# Side-chain swaps in a minibinder against a Parapedobacter lipoprotein

The target was a lipoprotein from Parapedobacter, possibly a single domain of it: MKHQSLVITFFIFTSTALILGCKKNDDLQALTGTIVDTGSPALDGCGWLFQVDDTFYYPVNLNEQFQKNGITVSITFKTLNGEHYCFAPSGTPGHPKIQLRSITLK

The starting binder was: SPNEGLSPEERAQREEELKQEFKRLLREVMPPPQSSEEFHELLEMQRELIRLLRQQAKDDEEMQDMVDQFVLAANEINDEISERLAAQ

Backbone model:
């Protein structure tokens, strides 16, 4: 009776921890798109962006090995608060900021 | 020599120090925008100022480097503002 209660308690605790761990990944999104060099921020460019169709994302942590214009990558990421603005021509929209969790060449 | 005698590390540190000084000045003289509309007005003012500074720096490489660091500083401040306003 004591051992059966301990085993049940252990399984409930372990199952709850697994469920919570799975919910941690609810923020992850996956996309395939193109890395684009829009020019140095110091020269009024928007830096390295990730493009999917007409949407441009600003990855805050793009590793240098993936900083190559025109490459196709698959990413997983979280959306961050706010947008990144640059000093490209007036009316240039802000780009949603993302934090990359994984990135692979396609 | 007045030219590029700095190591890459020395140049990077000098640029970082200048950028941080511009960030401090921007925080001191610029009241933080309270709304998205005020922020976009600030962005347009910054764009016009940068355009004018680029014209003034046209033939002055040292001034061009300073404007570069000012632009980077403004970008970082604007990221902070955008993040704060989005969290409201």
């Amino acid at each position: 009776m004591k051992h059966q209660s301990l085993v049940i308690t252990f399984f409930i605790f372990t199952s709850t921890a697994l469920i919570l761990g799975c919910k941690k990944n609810d923020d992850l999104q996956a996309l395939t798109g193109t890395i684009v060099d829009t020019g140095s921020p110091a020269l009024d460019g928007c830096g390295w962006l990730f493009q999917v169709d007409d949407t441009f994302y600003y990855p805050v942590n793009l590793n240098e090995q993936f900083q190559k214009n025109g490459i196709t990558v698959s990413i997983t990421f979280k959306t961050l608060n706010g947008e990144h603005y640059c000093f490209a021509p007036s009316g240039t929209p802000g780009h949603p900021k993302i934090q990359l969790r994984s990135i692979t060449l396609k | 020599s007045p030219n590029e005698g700095l190591s890459p590390e020395e140049r990077a540190q000098r640029e970082e120090e200048l950028k941080q000084e511009f960030k401090r000045l921007l925080r001191e003289v610029m009241p933080p925008p309270q709304s998205s509309e005020e922020f976009h007005e600030l962005l347009e003012m910054q764009r016009e100022l940068i355009r004018l500074l680029r014209q003034q720096a046209k033939d002055d490489e040292e001034m061009q480097d300073m404007v570069d660091q000012f632009v980077l500083a403004a970008n970082e401040i604007n990221d902070e503002i955008s993040e704060r306003l989005a969290a409201q």

None of these binders was made or assayed, so every structure and every effect on binding is a prediction.

1. The first design put leucine in place of Glu44, in the binder's second helix. Computed binding fell steeply against the starting binder, our reference. The glutamate had formed a hydrogen bond with the target's Ser90, and with leucine the model could not place the binder reliably. Leucine's side chain cannot hydrogen-bond, so it was probably a poor neighbor for that hydroxyl.

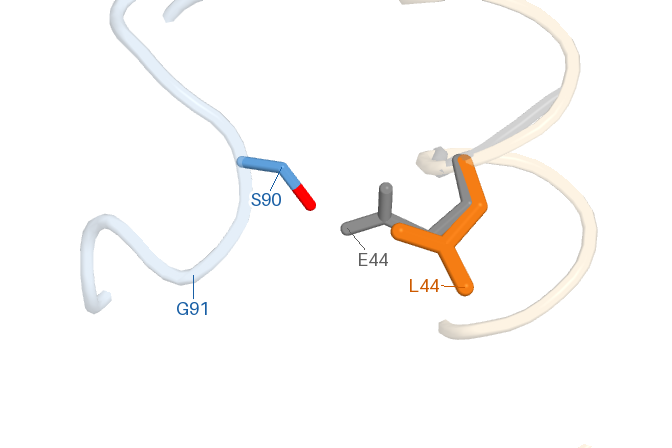
Leucine in place of Glu44, overlaid on the earlier pose near Ser90 and Gly91, with the old side chain gray, the new one orange and target residues blue. The close-ups each come from a single predicted structure, whose polar contacts are dashed; the text goes by what most predictions agree on, which may be fewer bonds.

2. In the third helix, serine in place of Leu72 was disfavored by the calculation. The leucine had rested against the target's Pro41 and Ala42, and the new binding position was uncertain. A small polar residue presumably could not cover this nonpolar patch.

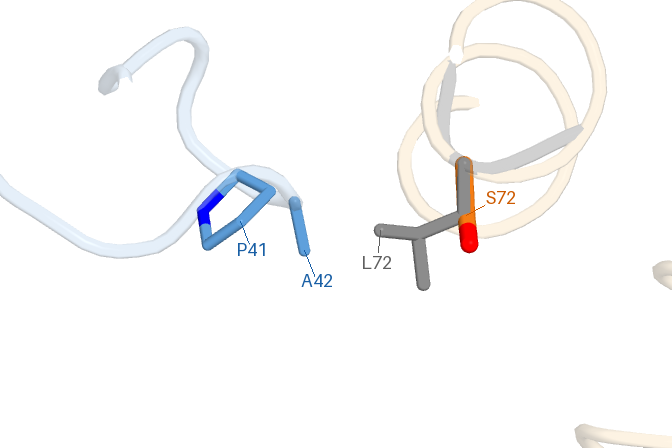
Serine in place of Leu72, overlaid on the earlier pose by target Pro41 and Ala42.

3. With glutamine in place of the binder's Leu43, in the second helix, computed binding dropped sharply. Leucine had lain against the ring of the target's Tyr85, whereas glutamine gave no dependable complex. The two are similar in size, which suggests that the ring needed a hydrophobic partner here.

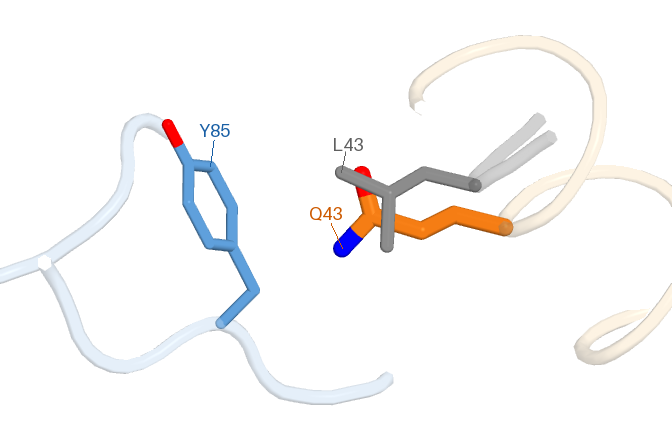
Glutamine in place of binder Leu43, with target Tyr85.

4. Next came aspartate in place of Glu44, together with tryptophan in place of Asp79 in the third helix. The calculation strongly disfavored the pair. Glu44 had hydrogen-bonded to the target's Ser90, and Asp79 had nestled against and hydrogen-bonded to its His84. No trustworthy arrangement emerged. Shorter reach at 44 or bulk without charge at 79 could have been responsible.

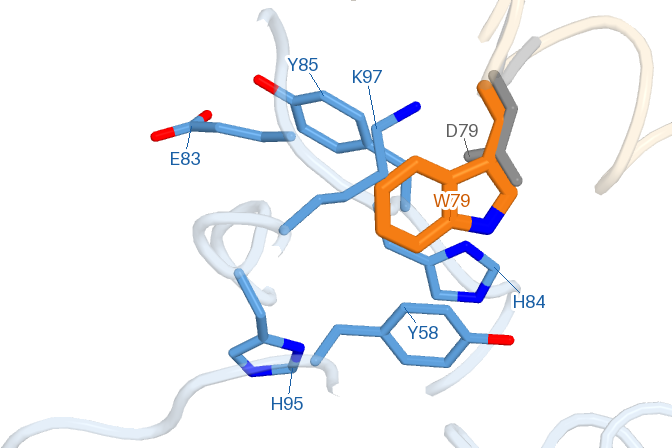
Tryptophan in place of Asp79, overlaid on the earlier pose near target residues including His84, Tyr85 and Lys97.

5. This design had phenylalanine in place of Ile50 and tyrosine in place of Arg54, both in the second helix. Computed binding went far down. On the target, Ile50 had touched Phe87, while Arg54 had made a hydrogen bond to the Ala42 backbone and a salt bridge with Asp44. The new complex was poorly defined. Crowding or the lost charge might explain that, though the swaps were not separated.

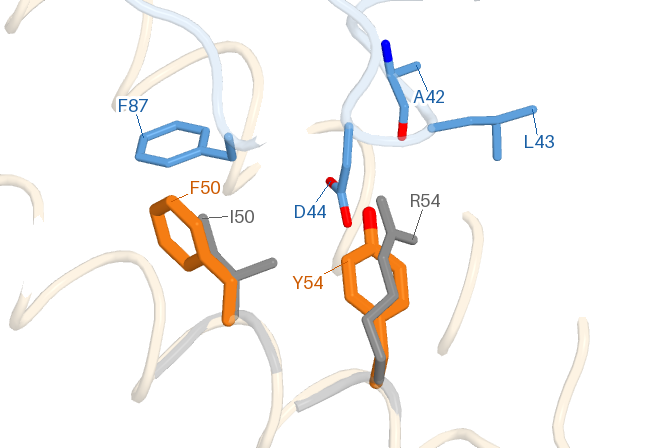
Phenylalanine and tyrosine in place of Ile50 and Arg54, overlaid on the earlier pose by target Ala42, Leu43, Asp44 and Phe87.

6. Tryptophan in place of Phe39, in the second helix, lowered computed binding. Phenylalanine had leaned on the target's Tyr85, and with tryptophan the binder's placement became doubtful. Both are aromatic, so the larger double ring may simply have fitted less well.

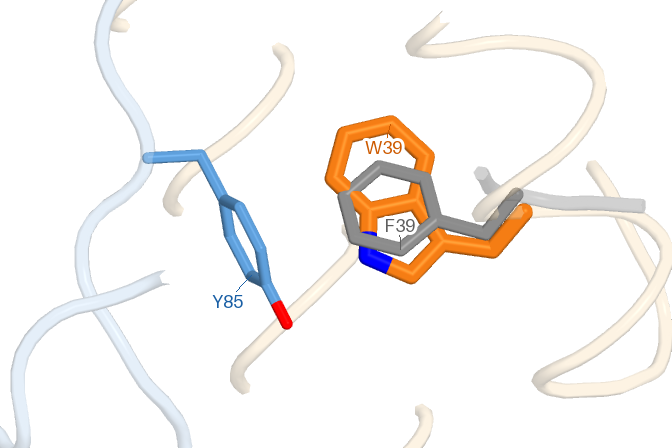
Tryptophan in place of Phe39, with target Tyr85.

7. With asparagine in place of Asp68, in the third helix, computed binding went up. Both side chains touched the target's Ala42, so the contacts did not explain the gain. Plausibly, a neutral amide was easier to seat against alanine than a charged carboxylate. This design became the reference.

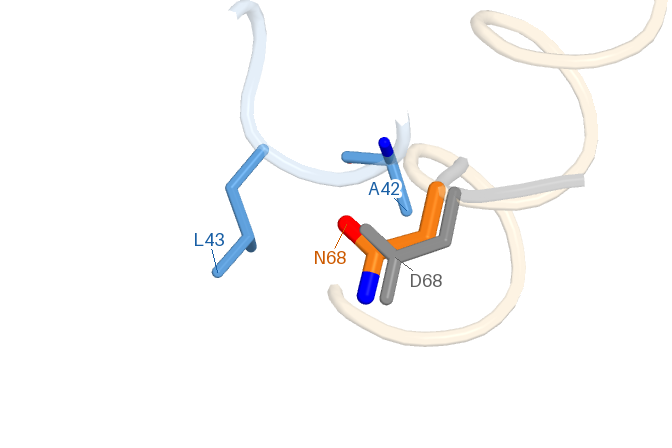
Asparagine in place of Asp68, with target Ala42 and Leu43.

8. Isoleucine in place of the binder's Leu43 left computed binding about level. It still met the target's Tyr85, consistent with a need for hydrocarbon there, but the binder shifted. Its Glu44 gained contact with target Ser90 and a hydrogen bond to the Gly91 backbone, and its Arg47 traded Ser90 for Thr92. Arg54 lost its salt bridge to target Asp44. These changes may have canceled out, and the reference kept leucine.

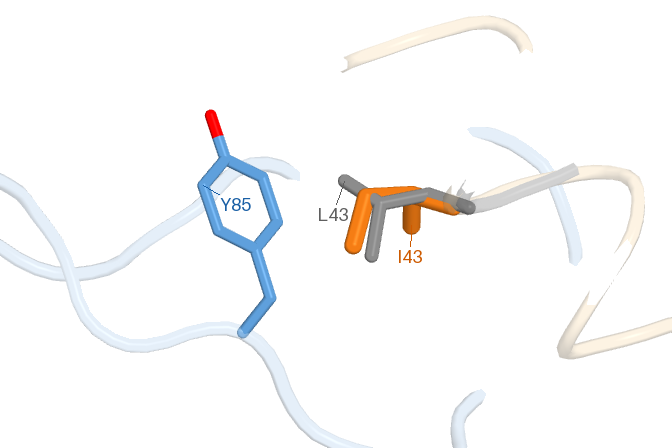
Isoleucine in place of binder Leu43, with target Tyr85.

9. Asparagine in place of Phe39 was combined with isoleucine in place of Ala74, in the third helix. The calculation disfavored this heavily. The original residues had adjoined the target's Tyr85 and Phe87, respectively, and the new design found no convincing fit. Either removing a ring at 39 or crowding the space at 74 could have done the damage.

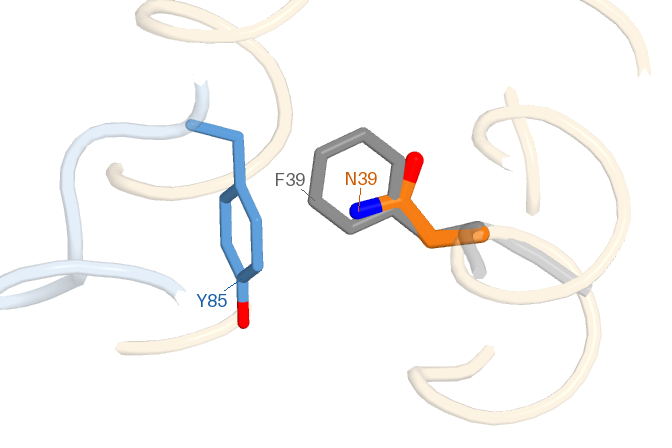
Asparagine in place of Phe39, overlaid on the earlier pose by target Tyr85.

10. Two swaps in the third helix followed, glutamate in place of Asp65 and leucine in place of Asn75. Computed binding rose greatly. Position 65 had no consistent contact with the target before or after. Asn75 had touched only the target's Phe87, but leucine reached Pro41 and Cys86 as well, although Arg54's salt bridge to target Asp44 disappeared. Broader nonpolar contact is a plausible explanation, but neither swap was tried alone. Both joined Asn68 in the new reference.

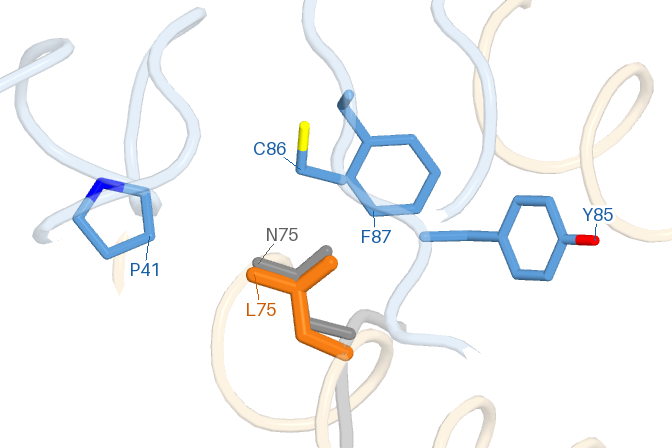
Leucine in place of Asn75, with target Pro41, Tyr85, Cys86 and Phe87.

11. With serine in place of the binder's Leu43 and leucine in place of Glu44, computed binding plunged. In the reference, Leu43 lay against the target's Tyr85, while Glu44 now only grazed Ser90. The model could not settle on a complex. Both a polar residue at 43 and leucine at 44 had lowered computed binding before, so either could have contributed.

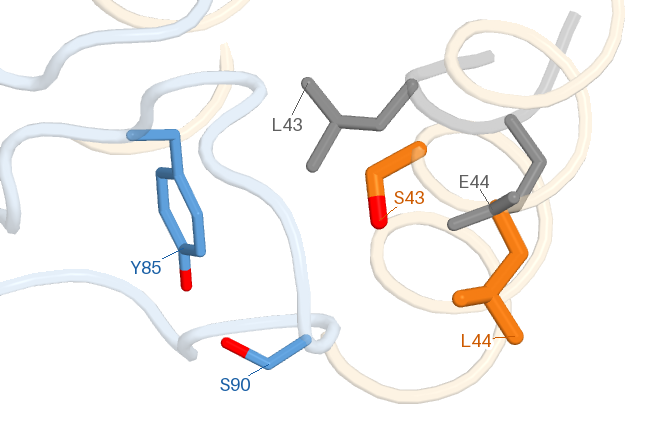
Serine and leucine in place of binder Leu43 and Glu44, with target Tyr85 and Ser90.

12. Tyrosine in place of Gln46 and valine in place of Ile50, both in the second helix, were strongly disfavored by the calculation. Each position touched the target's Phe87 before and after, so the contacts left the drop unexplained. Enlarging one side chain while shortening the other may have spoiled the fit around the ring.

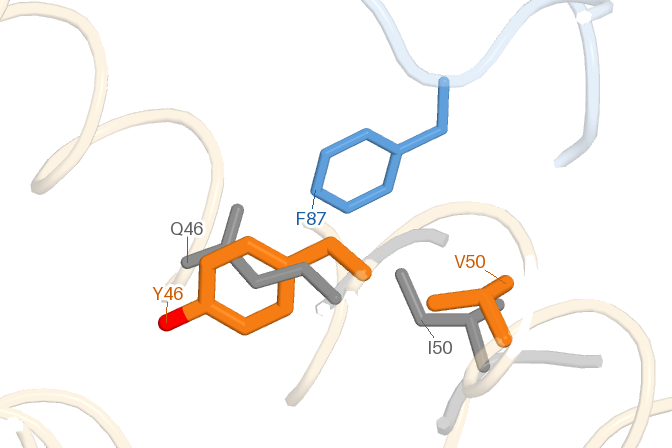
Tyrosine and valine in place of Gln46 and Ile50, with target Phe87.

13. Serine in place of Asp79 sent computed binding a long way down. Aspartate had lain against the target's His84 and hydrogen-bonded to it. The binder now shifted, with serine hydrogen-bonding to the target's Lys97 instead and the binder's Glu83 forming a salt bridge to that lysine. The new links apparently did not make up for the pairing with histidine.

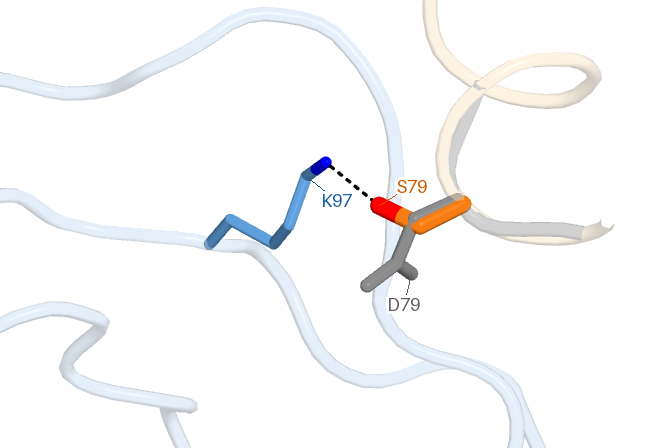
Serine in place of Asp79 near target Lys97, with the old binder overlaid on the new pose.

14. With lysine in place of Leu72, computed binding declined. Leucine had covered the target's Pro41 and Ala42, whereas lysine merely brushed Ala42, and the binder's Arg47 lost contact with target Phe87. As with serine, a polar side chain seemed ill suited to this patch, even a long one.

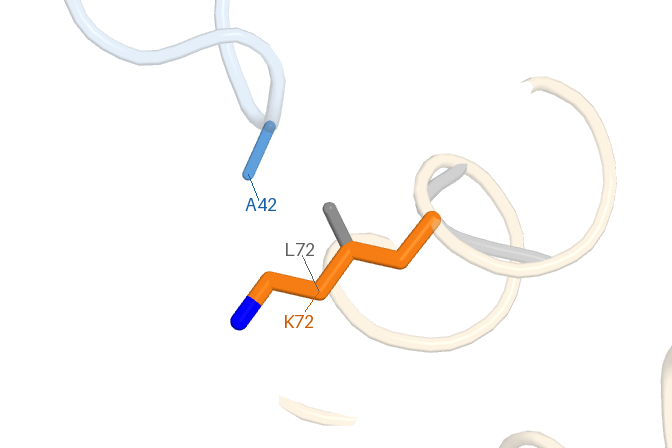
Lysine in place of Leu72 near target Ala42, with the old binder overlaid on the new pose.

15. The next design carried glycine in place of Phe39 and, in the third helix, arginine in place of Ser82. It was strongly disfavored by the calculation. Phe39 had touched the target's Tyr85, and Ser82 had hydrogen-bonded to the backbone of the target's Glu83. No reliable placement was found. Glycine removes the ring and tends to loosen helices, while arginine may have been too long, and either could have mattered.

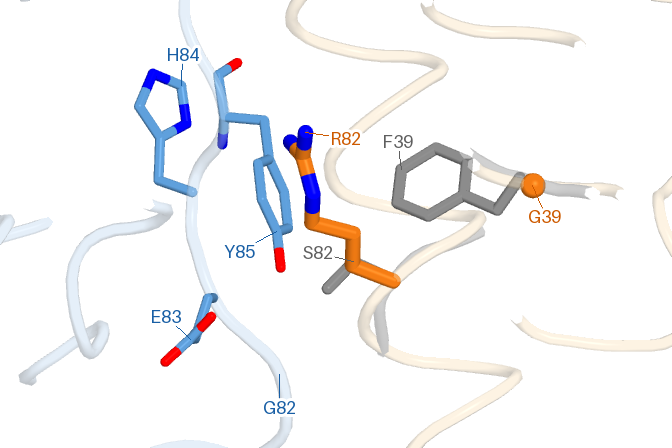
Glycine and arginine in place of Phe39 and Ser82, overlaid on the earlier pose by target Gly82 through Tyr85.

16. Arginine in place of His40, in the second helix, brought computed binding down. Histidine had both rested against the target's Tyr85 and hydrogen-bonded to it, while arginine kept no lasting contact with the target. A compact polar ring could probably do both jobs better than a long, flexible chain.

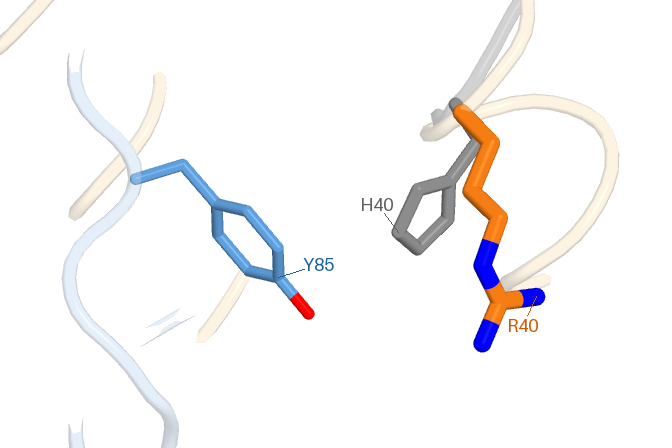
Arginine in place of His40, with target Tyr85.

17. With glutamate in place of both Arg54 and Leu75, computed binding fell drastically. In the reference, Arg54 hydrogen-bonded to the target's Ala42 backbone and touched the target's Leu43, while Leu75 met Pro41, Cys86 and Phe87. The new complex was uncertain. Glutamate cannot replace arginine as a hydrogen-bond donor, and at 75 it would put charge against a nonpolar surface, so both swaps were suspect.

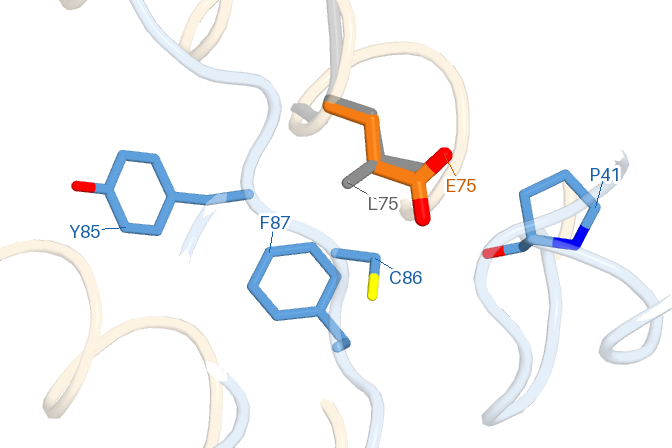
Glutamate in place of Leu75, overlaid on the earlier pose by target Pro41, Tyr85, Cys86 and Phe87.

18. Isoleucine in place of Arg54, along with arginine in place of Asp79, was heavily disfavored by the calculation. The original side chains had hydrogen-bonded to the target's Ala42 backbone and His84, and without them the binder had no well-defined position. Isoleucine offers no side-chain hydrogen bond, and arginine reversed the charge beside the histidine, but their shares of the loss could not be told apart.

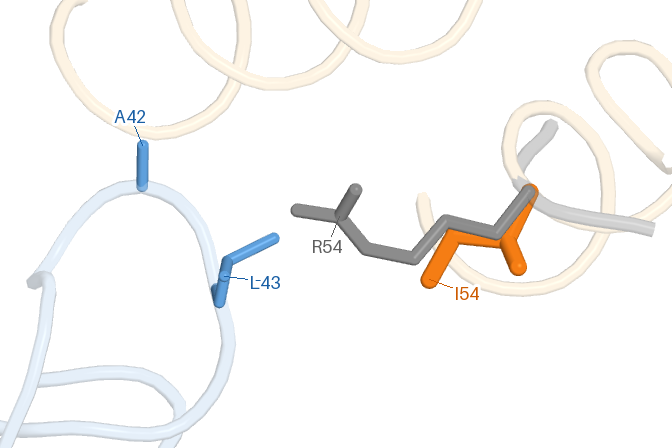
Isoleucine in place of Arg54, overlaid on the earlier pose by target Ala42 and Leu43.

The best design overall was the tenth, carrying Glu65, Asn68 and Leu75. Its computed binding was far above the starting binder's, and its interface was predicted with confidence: SPNEGLSPEERAQREEELKQEFKRLLREVMPPPQSSEEFHELLEMQRELIRLLRQQAKDDEEMQEMVNQFVLAALEINDEISERLAAQ

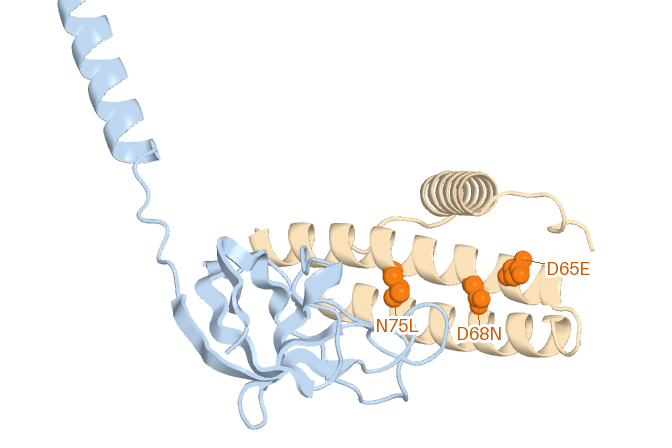
The final complex, with the target pale blue, the binder pale orange and side chains that differ from the start as orange spheres.

The predictions favored two helices fitted closely against the target's loops, especially its Tyr85 and Phe87. Around Tyr85, the binder did best with phenylalanine at 39, histidine at 40 and leucine or isoleucine at 43. Phe87 was surrounded by the binder's Gln46, Arg47, Ile50, Val71, Ala74 and Leu75, though none of these was swapped alone. Beside the target's Pro41 and Ala42, the calculation preferred leucine at 72 and neutral asparagine at 68. Leucine at 75, in company with Glu65, brought the largest gain.

Among the binder's polar residues, the predictions favored keeping Asp79 for the target's His84, and glutamate over leucine at 44. Arg54 and Ser82 hydrogen-bonded to the target's backbone, but the case for keeping them rested on paired swaps. The calculation disfavored polar side chains at 43 and 72, a larger ring at 39, arginine at 40, and giving up the His84 pairing for contacts with the target's Lys97.